Student: The target is NADH dehydrogenase from Spirochaetales.

Target sequence: MTTITVCMGSSCYSKGNSQNAEIIQRFIKNNNLTDTVVVKGSLCSEQCKLGPNIKINDKFFSNVLPETIEGLLERELGINK

Starting binder: SNIMPVPLPIEDEKGKLKLVFFQKDSVDEEGREVIVQRFYKKLEDKEPLAEQVIPKSEIKSFDDLARYKEELLARARKKL

The predicted pose of the binder on its target:
Amino acid sequence: MTTITVCMGSSCYSKGNSQNAEIIQRFIKNNNLTDTVVVKGSLCSEQCKLGPNIKINDKFFSNVLPETIEGLLERELGINK
Amino acid sequence: SNIMPVPLPIEDEKGKLKLVFFQKDSVDEEGREVIVQRFYKKLEDKEPLAEQVIPKSEIKSFDDLARYKEELLARARKKL
């Protein structure tokens, strides 16, 4: 079970995490991962200045942009494309 | 959008559910493009705590969407 947490604080949301959240949900559906990956949001982050922020299990990723997030997901979830 | 929207559970740092956020593109009764934002208390709820419908003409950037989301969050929190 993999948990992805998207920072939904106003700074991260405005820097691209609104789009990142949609991309993550699409990626999970399109790769048939709905039974193995859970996506959640959070509002409180001390690191919003480094945003947009994403956490995958215990790994923290900063400055995650919409154009790069699919590559990140492929690497972290073990999808070869 | 080409993606079916999915409600996003929002948790605190201890993993406790605080709210559920939902956003989708839609069209109003006049045929104008809008964005719908909702906050729910729980994933299974049929009725939101707060909802707003924003004409896309009022959204020029993600900053605008974030401002609207924060306004709606404040309304939702008053009902908790």
């Amino acid at each position: 079970m993999t948990t992805i947490t998207v920072c939904m604080g106003s700074s991260c949301y405005s820097k691209g995490n609104s789009q990142n959240a949609e991309i993550i949900q699409r990626f999970i559906k399109n790769n048939n991962l709905t039974d193995t990956v859970v996506v959640k949001g959070s509002l409180c982050s001390e690191q919003c200045k480094l945003g947009p922020n994403i956490k995958i299990n215990d790994k923290f990723f900063s400055n995650v942009l919409p154009e790069t997030i699919e590559g990140l997901l492929e690497r972290e979830l073990g999808i070869n494309k | 959008s080409n993606i079916m929207p999915v409600p996003l559970p929002i948790e605190d740092e201890k993993g406790k559910l605080k709210l559920v956020f939902f956003q989708k593109d839609s069209v109003d009764e006049e045929g104008r493009e809008v964005i719908v934002q909702r906050f729910y208390k729980k994933l299974e709820d049929k009725e939101p705590l707060a909802e707003q419908v924003i004409p896309k003409s009022e959204i020029k950037s993600f900053d605008d969407l974030a401002r609207y989301k924060e306004e709606l969050l404040a309304r939702a929190r008053k009902k908790l």

Tutor: Every structure and outcome here is a prediction from a modelled complex, not a measurement.

Student: How does p.Ala66Met, in the binder's helix, fare?

Tutor: It comes out behind the starting design in the prediction. Binder Ala66 rests against Tyr13 and Ser14 on a target helix, whereas the methionine mutant cannot be placed reliably on the target. The space between the helices may suit only a small side chain. The starting design remains the running best.

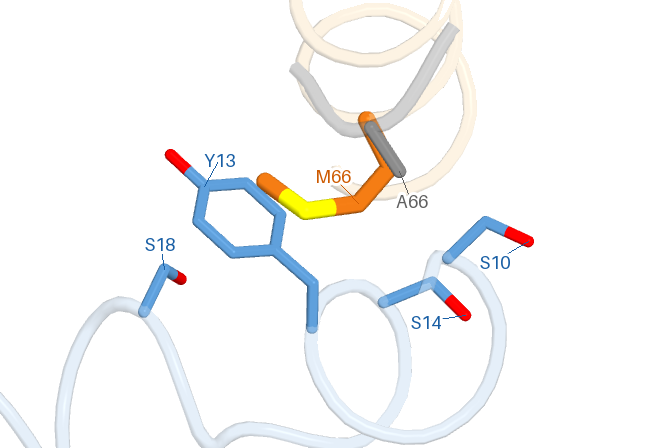
Close-up of p.Ala66Met laid onto the earlier pose, with the old side chain gray, the new one orange, and target Ser10, Tyr13 and Ser14 blue. Each close-up shows one of several predicted models, with close polar atoms joined by dashes; only those that persist from model to model count as bonds in the text.

Student: What about p.Phe62Arg, in the same helix?

Tutor: The prediction puts it about level, so it is not kept. Phenylalanine touches target Ser14, Gly16 and Gln19; arginine still touches Ser14 and hydrogen-bonds to Gln19, with gains and losses elsewhere. The polar contact may offset the lost packing, suggesting that a ring is optional here.

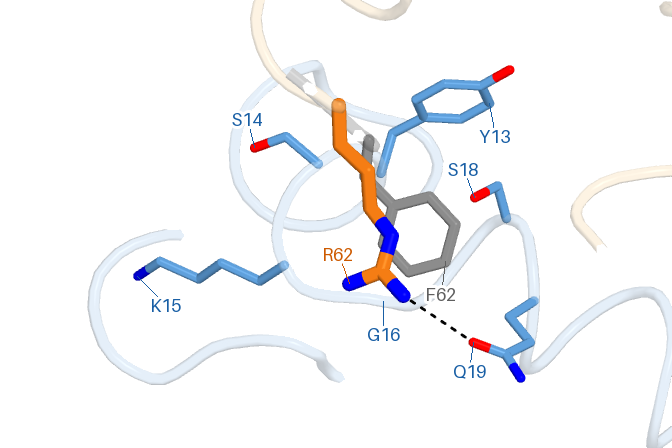
The p.Phe62Arg site with target Ser14, Gly16 and Gln19.

Student: And p.Lys69Ile, further along that helix?

Tutor: That mutant falls far behind in the prediction. Binder Lys69 lies against target Tyr13 and hydrogen-bonds to the backbone of target Met8. With isoleucine, no dependable pose emerges, perhaps because a shorter, branched hydrocarbon has neither lysine's reach nor its amino group.

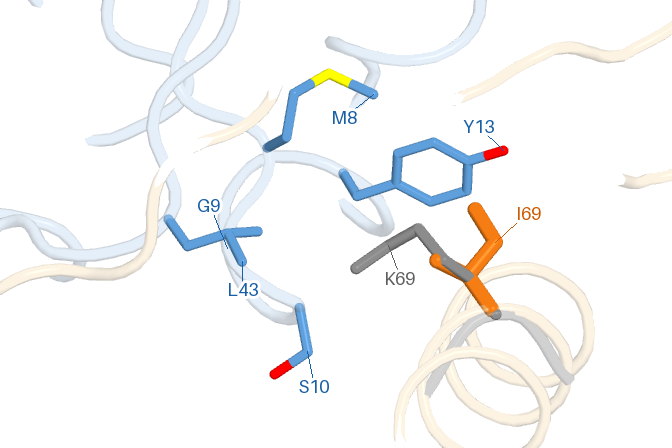
An overlay of p.Lys69Ile on the earlier pose, with target Met8, Ser10 and Tyr13.

Student: What does p.Ile10Thr do in the binder's first strand?

Tutor: It comes out far behind in the prediction. Binder Ile10 covers target Gly41, Ser42 and Leu43, where a strand runs into a loop, and the mutant's placement is uncertain. Threonine keeps the branching but is smaller and polar, so hydrophobic bulk is probably what matters.

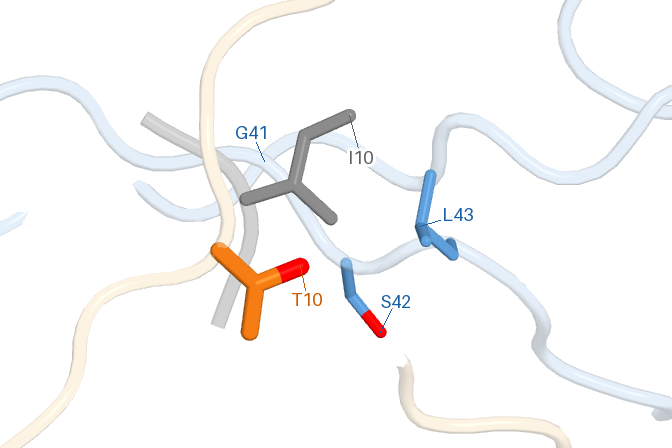
The p.Ile10Thr site beside target Gly41, Ser42 and Leu43.

Student: How about p.Val6Glu, in the binder's N-terminal loop?

Tutor: This one comes out ahead in the prediction and becomes the running best. Valine both leans on target Gln25 and hydrogen-bonds to it through the binder's backbone. Glutamate keeps only the bond, while binder Ile10 gains contact with target Met8. A negative charge may suit this target helix, which carries Arg26 and Lys29, although no salt bridge appears.

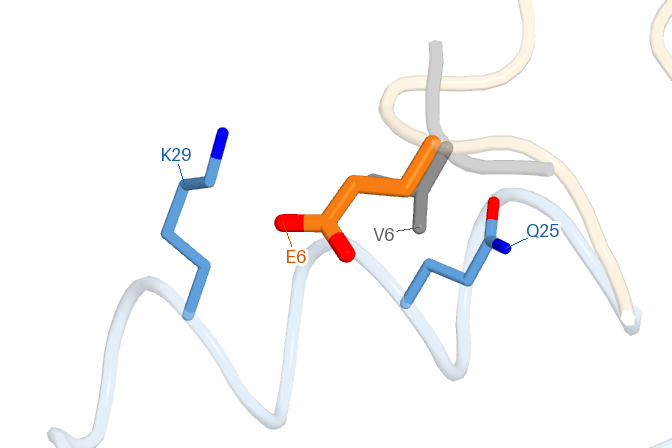
A view of p.Val6Glu with target Gln25 and Lys29.

Student: With Glu6 in the binder, what happens with p.Ser1Tyr?

Tutor: The prediction places it behind. Serine, at the tip of the loop, only grazes target Glu22, and tyrosine finds no lasting partner. Binder Asn2 gains a hydrogen bond to the backbone of target Ser18, so the contacts do not readily explain the setback.

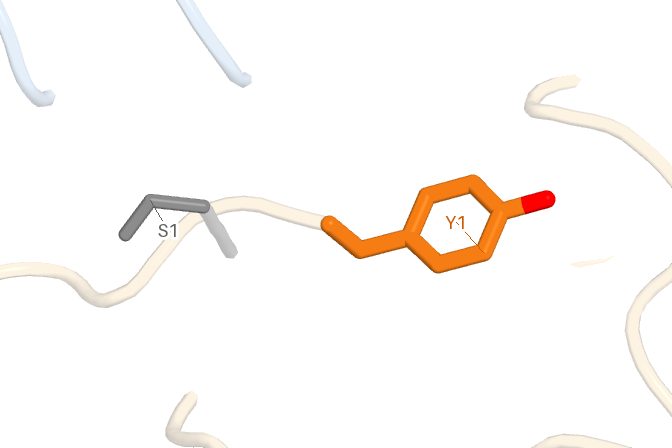
The p.Ser1Tyr site, with the old binder laid onto the new pose.

Student: And p.Ser1Met at the same spot?

Tutor: It also comes out behind in the prediction, so serine stays. The faint contact with target Glu22 goes, and methionine forms nothing steady in its place. A small polar residue may suit this chain end better than a large one, but the evidence is thin.

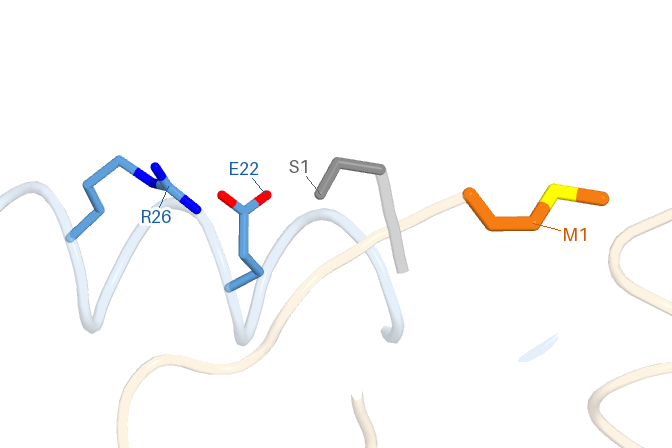
Close-up of p.Ser1Met with target Glu22 and Arg26.

Student: What comes of p.Pro9Tyr, in the first strand?

Tutor: The mutant is behind the running best in the prediction. Both residues form a backbone-to-backbone hydrogen bond with target Gly41, so the strands stay paired. However, binder Glu11 loses its salt bridge to target Lys40, which may outweigh a contact gained between binder Phe62 and target Gly16.

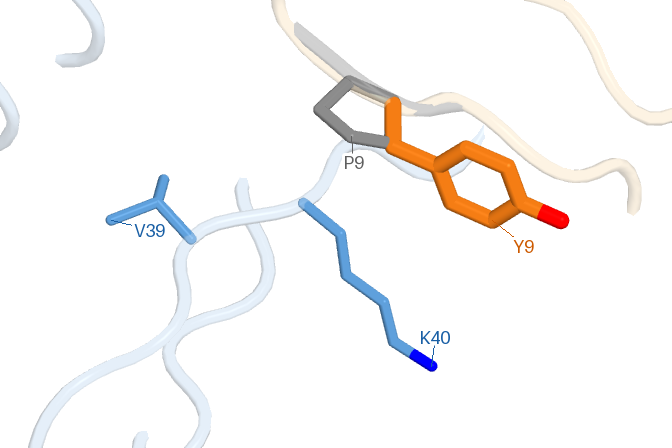
The p.Pro9Tyr site next to target Val39 and Lys40.

Student: Back in the helix, how does p.Lys69Met compare?

Tutor: It lands behind in the prediction. Methionine sits against target Met8 and Tyr13 but cannot donate lysine's hydrogen bond to the Met8 backbone. Its long, unbranched shape probably preserves part of lysine's role, which would explain a milder setback than isoleucine's.

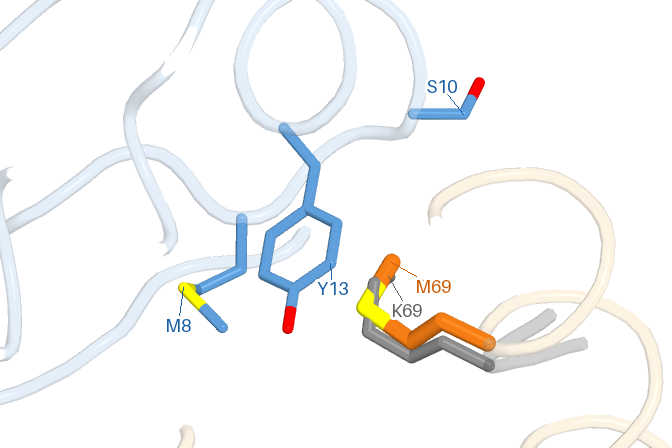
A view of p.Lys69Met with target Met8, Ser10 and Tyr13.

Student: What about p.Lys69Thr?

Tutor: Threonine comes out far behind in the prediction. It still touches target Tyr13, but the bond to target Met8 is gone. The losses spread: binder Phe21 leaves target Met8, binder Gln23 loses its hydrogen bond to target Tyr13, and binder Phe62 leaves target Ser14. Lysine seems to help hold its neighbours in position.

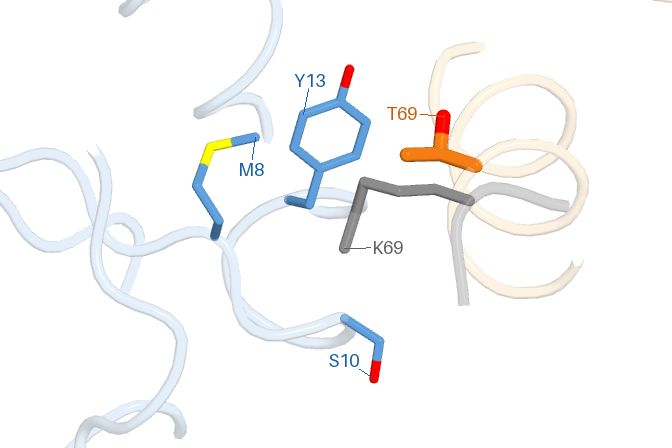
The p.Lys69Thr site with target Met8, Ser10 and Tyr13.

Student: Where does p.Ala66Leu end up?

Tutor: Far behind the running best in the prediction. Alanine's methyl group nestles against target Tyr13, while the leucine mutant has no trustworthy pose. Both residues favour helices, so crowding is a likelier cause than a disrupted helix.

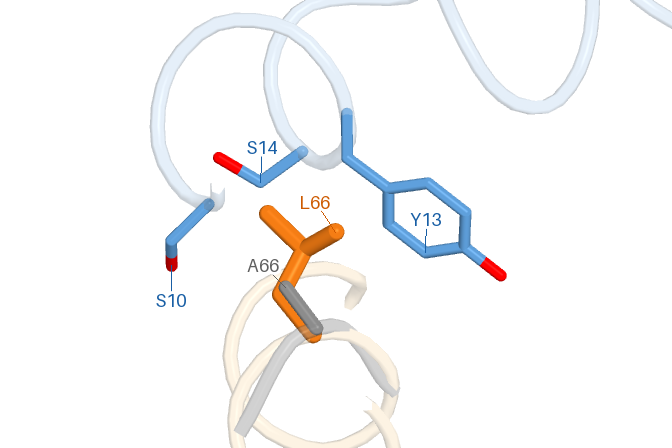
An overlay of p.Ala66Leu on the earlier pose, with target Ser10, Tyr13 and Ser14.

Student: And p.Glu11Lys, in the first strand?

Tutor: The charge reversal puts it far behind in the prediction. Binder Glu11 lies along target Lys40 and forms a salt bridge with it, while its backbone hydrogen-bonds to those of target Gly41 and Leu43. The mutant cannot be positioned with confidence. Two facing lysines would presumably repel and unsettle the strand pairing.

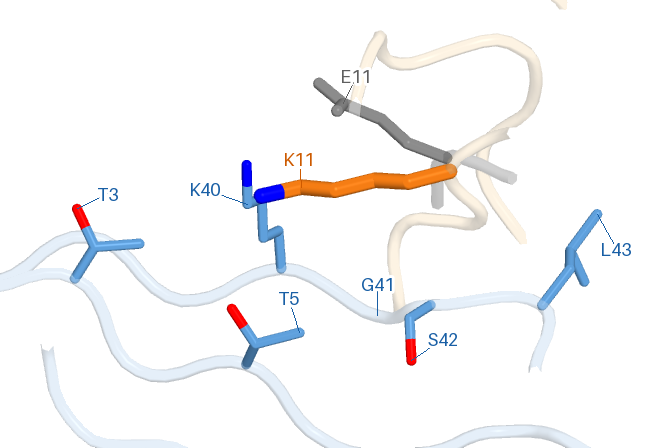
The p.Glu11Lys mutant laid onto the earlier pose, with target Lys40, Gly41, Ser42 and Leu43.

Student: Next door, what does p.Ile10Gln do?

Tutor: It drops far behind in the prediction. In the running best, isoleucine contacts target Met8, Gly41 and Leu43; glutamine yields no convincing complex. Since polar replacements of different lengths both fare poorly, this patch appears to need a hydrophobic partner.

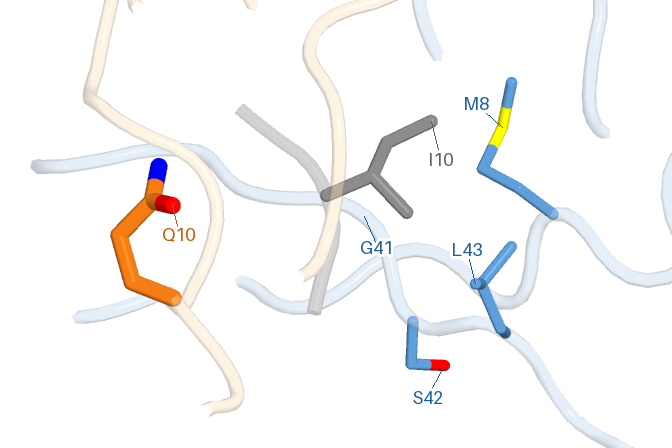
An overlay of p.Ile10Gln on the earlier pose, with target Met8, Gly41 and Leu43.

Student: How does p.Phe62Met fare in the helix?

Tutor: It comes out ahead in the prediction and joins Glu6 in the running best. Phenylalanine touches target Ser14 and Gln19 at this stage, while methionine touches only Ser14, so the contacts alone do not explain the gain. A flexible, uncharged chain may settle here more easily than a rigid ring or a charged arginine.

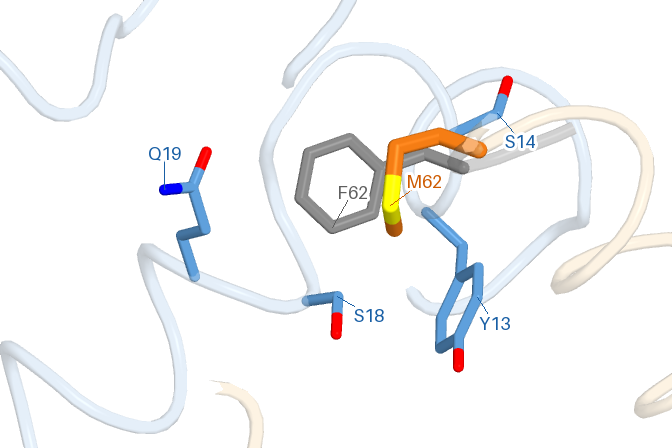
Close-up of p.Phe62Met with target Tyr13, Ser14 and Gln19.

Student: What about p.Ile3Gly, in the N-terminal loop?

Tutor: The prediction puts it ahead, and Gly3 is carried forward in the binder with Glu6 and Met62. Either residue hydrogen-bonds through its backbone to target Arg26, so that bond needs no side chain. Binder Pro5 loses contact with target Glu22. Glycine may let the loop lie more comfortably, though no new contact accounts for the gain.

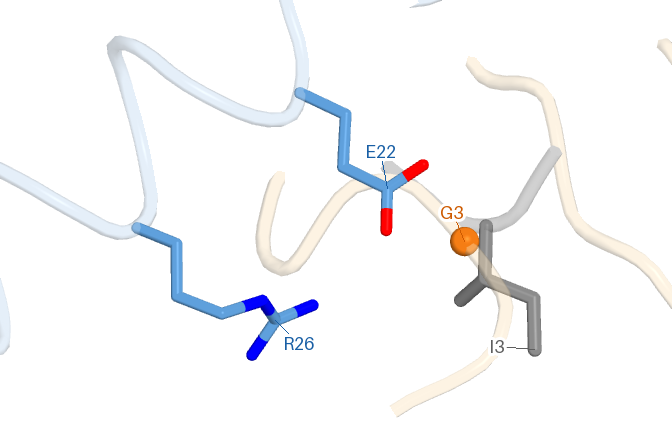
The p.Ile3Gly site with target Glu22 and Arg26.

Student: How does p.Ala66Phe compare with that design?

Tutor: It comes out far behind in the prediction. Where alanine touches only target Tyr13, the ring also reaches target Gly9 and Ser10. Yet binder Phe21 loses its contact with that tyrosine, and binder Glu70 its contact with that serine. The ring seems to displace its neighbours, in keeping with the crowding inferred for methionine and leucine.

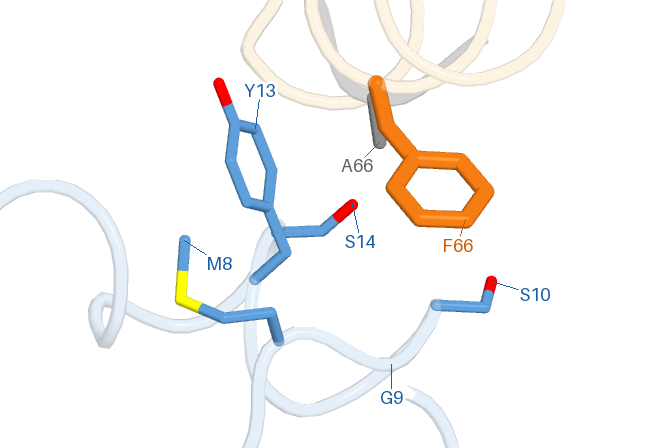
A view of p.Ala66Phe with target Gly9, Ser10 and Tyr13.

Student: What happens with p.Leu8Glu, in the first strand?

Tutor: This mutant is far behind in the prediction. Binder Leu8 fits against target Met8 and the target strand at Val39, Lys40 and Gly41. With glutamate, the pose is unreliable. Burying a charge against methionine and valine is probably costly, even with a lysine nearby.

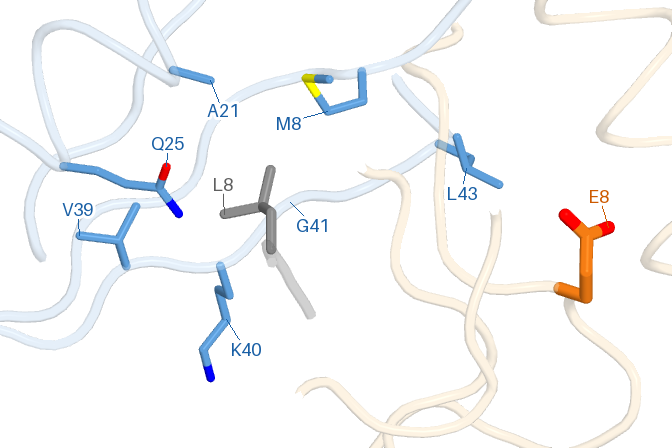
The p.Leu8Glu mutant laid onto the earlier pose, with target Met8, Val39, Lys40 and Gly41.

Student: And p.Lys69Gly, in the helix?

Tutor: The prediction leaves it far behind. Glycine loses the bond to target Met8 and hardly reaches target Tyr13. Binder Gln23 and Asp63 lose their hydrogen bonds to target Tyr13 and Ser14, respectively. Binder Met62 moves from target Ser14 to Lys15, and binder Phe21 picks up target Ser18. The interface appears to slip without lysine's long side chain, and glycine may also loosen the helix.

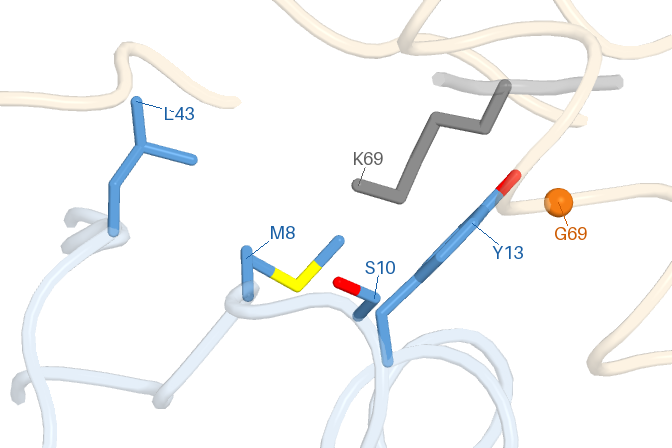
Close-up of p.Lys69Gly with target Met8, Ser10 and Tyr13.

Student: What does p.Leu8Asn do in the strand?

Tutor: It comes out far behind in the prediction. Leucine's fit against target Met8, Val39, Lys40 and Gly41 gives way to an uncertain placement. Asparagine is neutral, so the problem it shares with glutamate is probably polarity and the loss of hydrophobic surface.

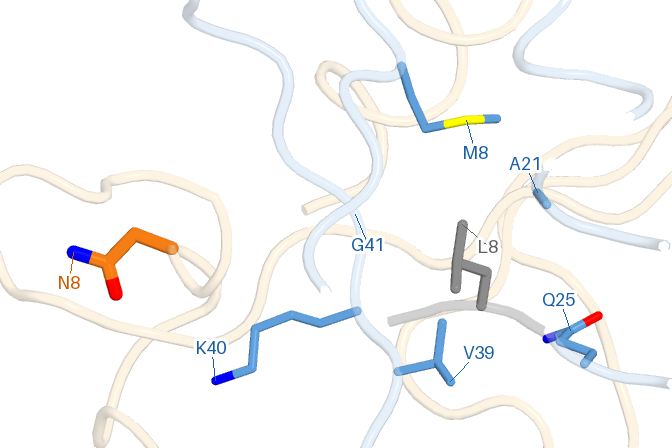
An overlay of p.Leu8Asn on the earlier pose, with target Met8, Val39, Lys40 and Gly41.

Student: Which design is best overall?

Tutor: The one carrying p.Ile3Gly/p.Val6Glu/p.Phe62Met. It comes out far ahead of the starting design in the prediction, and its interface is modelled with confidence.

Its sequence: SNGMPEPLPIEDEKGKLKLVFFQKDSVDEEGREVIVQRFYKKLEDKEPLAEQVIPKSEIKSMDDLARYKEELLARARKKL

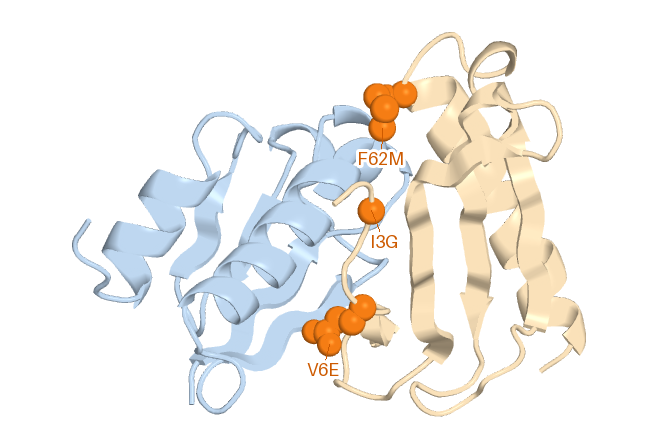
The whole final complex, with the target pale blue, the binder pale orange, and the side chains that differ from the start as orange spheres.

Student: So what does this target want from a binder?

Tutor: The predictions favour a binder strand that pairs with the target's strand at Gly41, through the backbones of binder Pro9 and Glu11. That strand needs hydrophobic side chains like Leu8 and Ile10 to cover target Met8, Val39 and Leu43, and an acidic one at position 11 to meet target Lys40.

They also favour a close fit around target Tyr13 and Ser14, supplied by binder Phe21, Gln23 and the helix. There, binder position 66 does best as a small alanine, and position 69 as lysine, long enough to lie along target Tyr13 and donate a hydrogen bond to the target Met8 backbone.

There is more freedom at binder position 62, where methionine is preferred, and in the loop beside target Gln25 and Arg26, where binder Gly3 and Glu6 keep their backbone bonds. On the binder, the predictions argue against polar residues at 8 or 10, a positive charge at 11, tyrosine at 9, bulk at 1 or 66, and a short or nonpolar side chain at 69.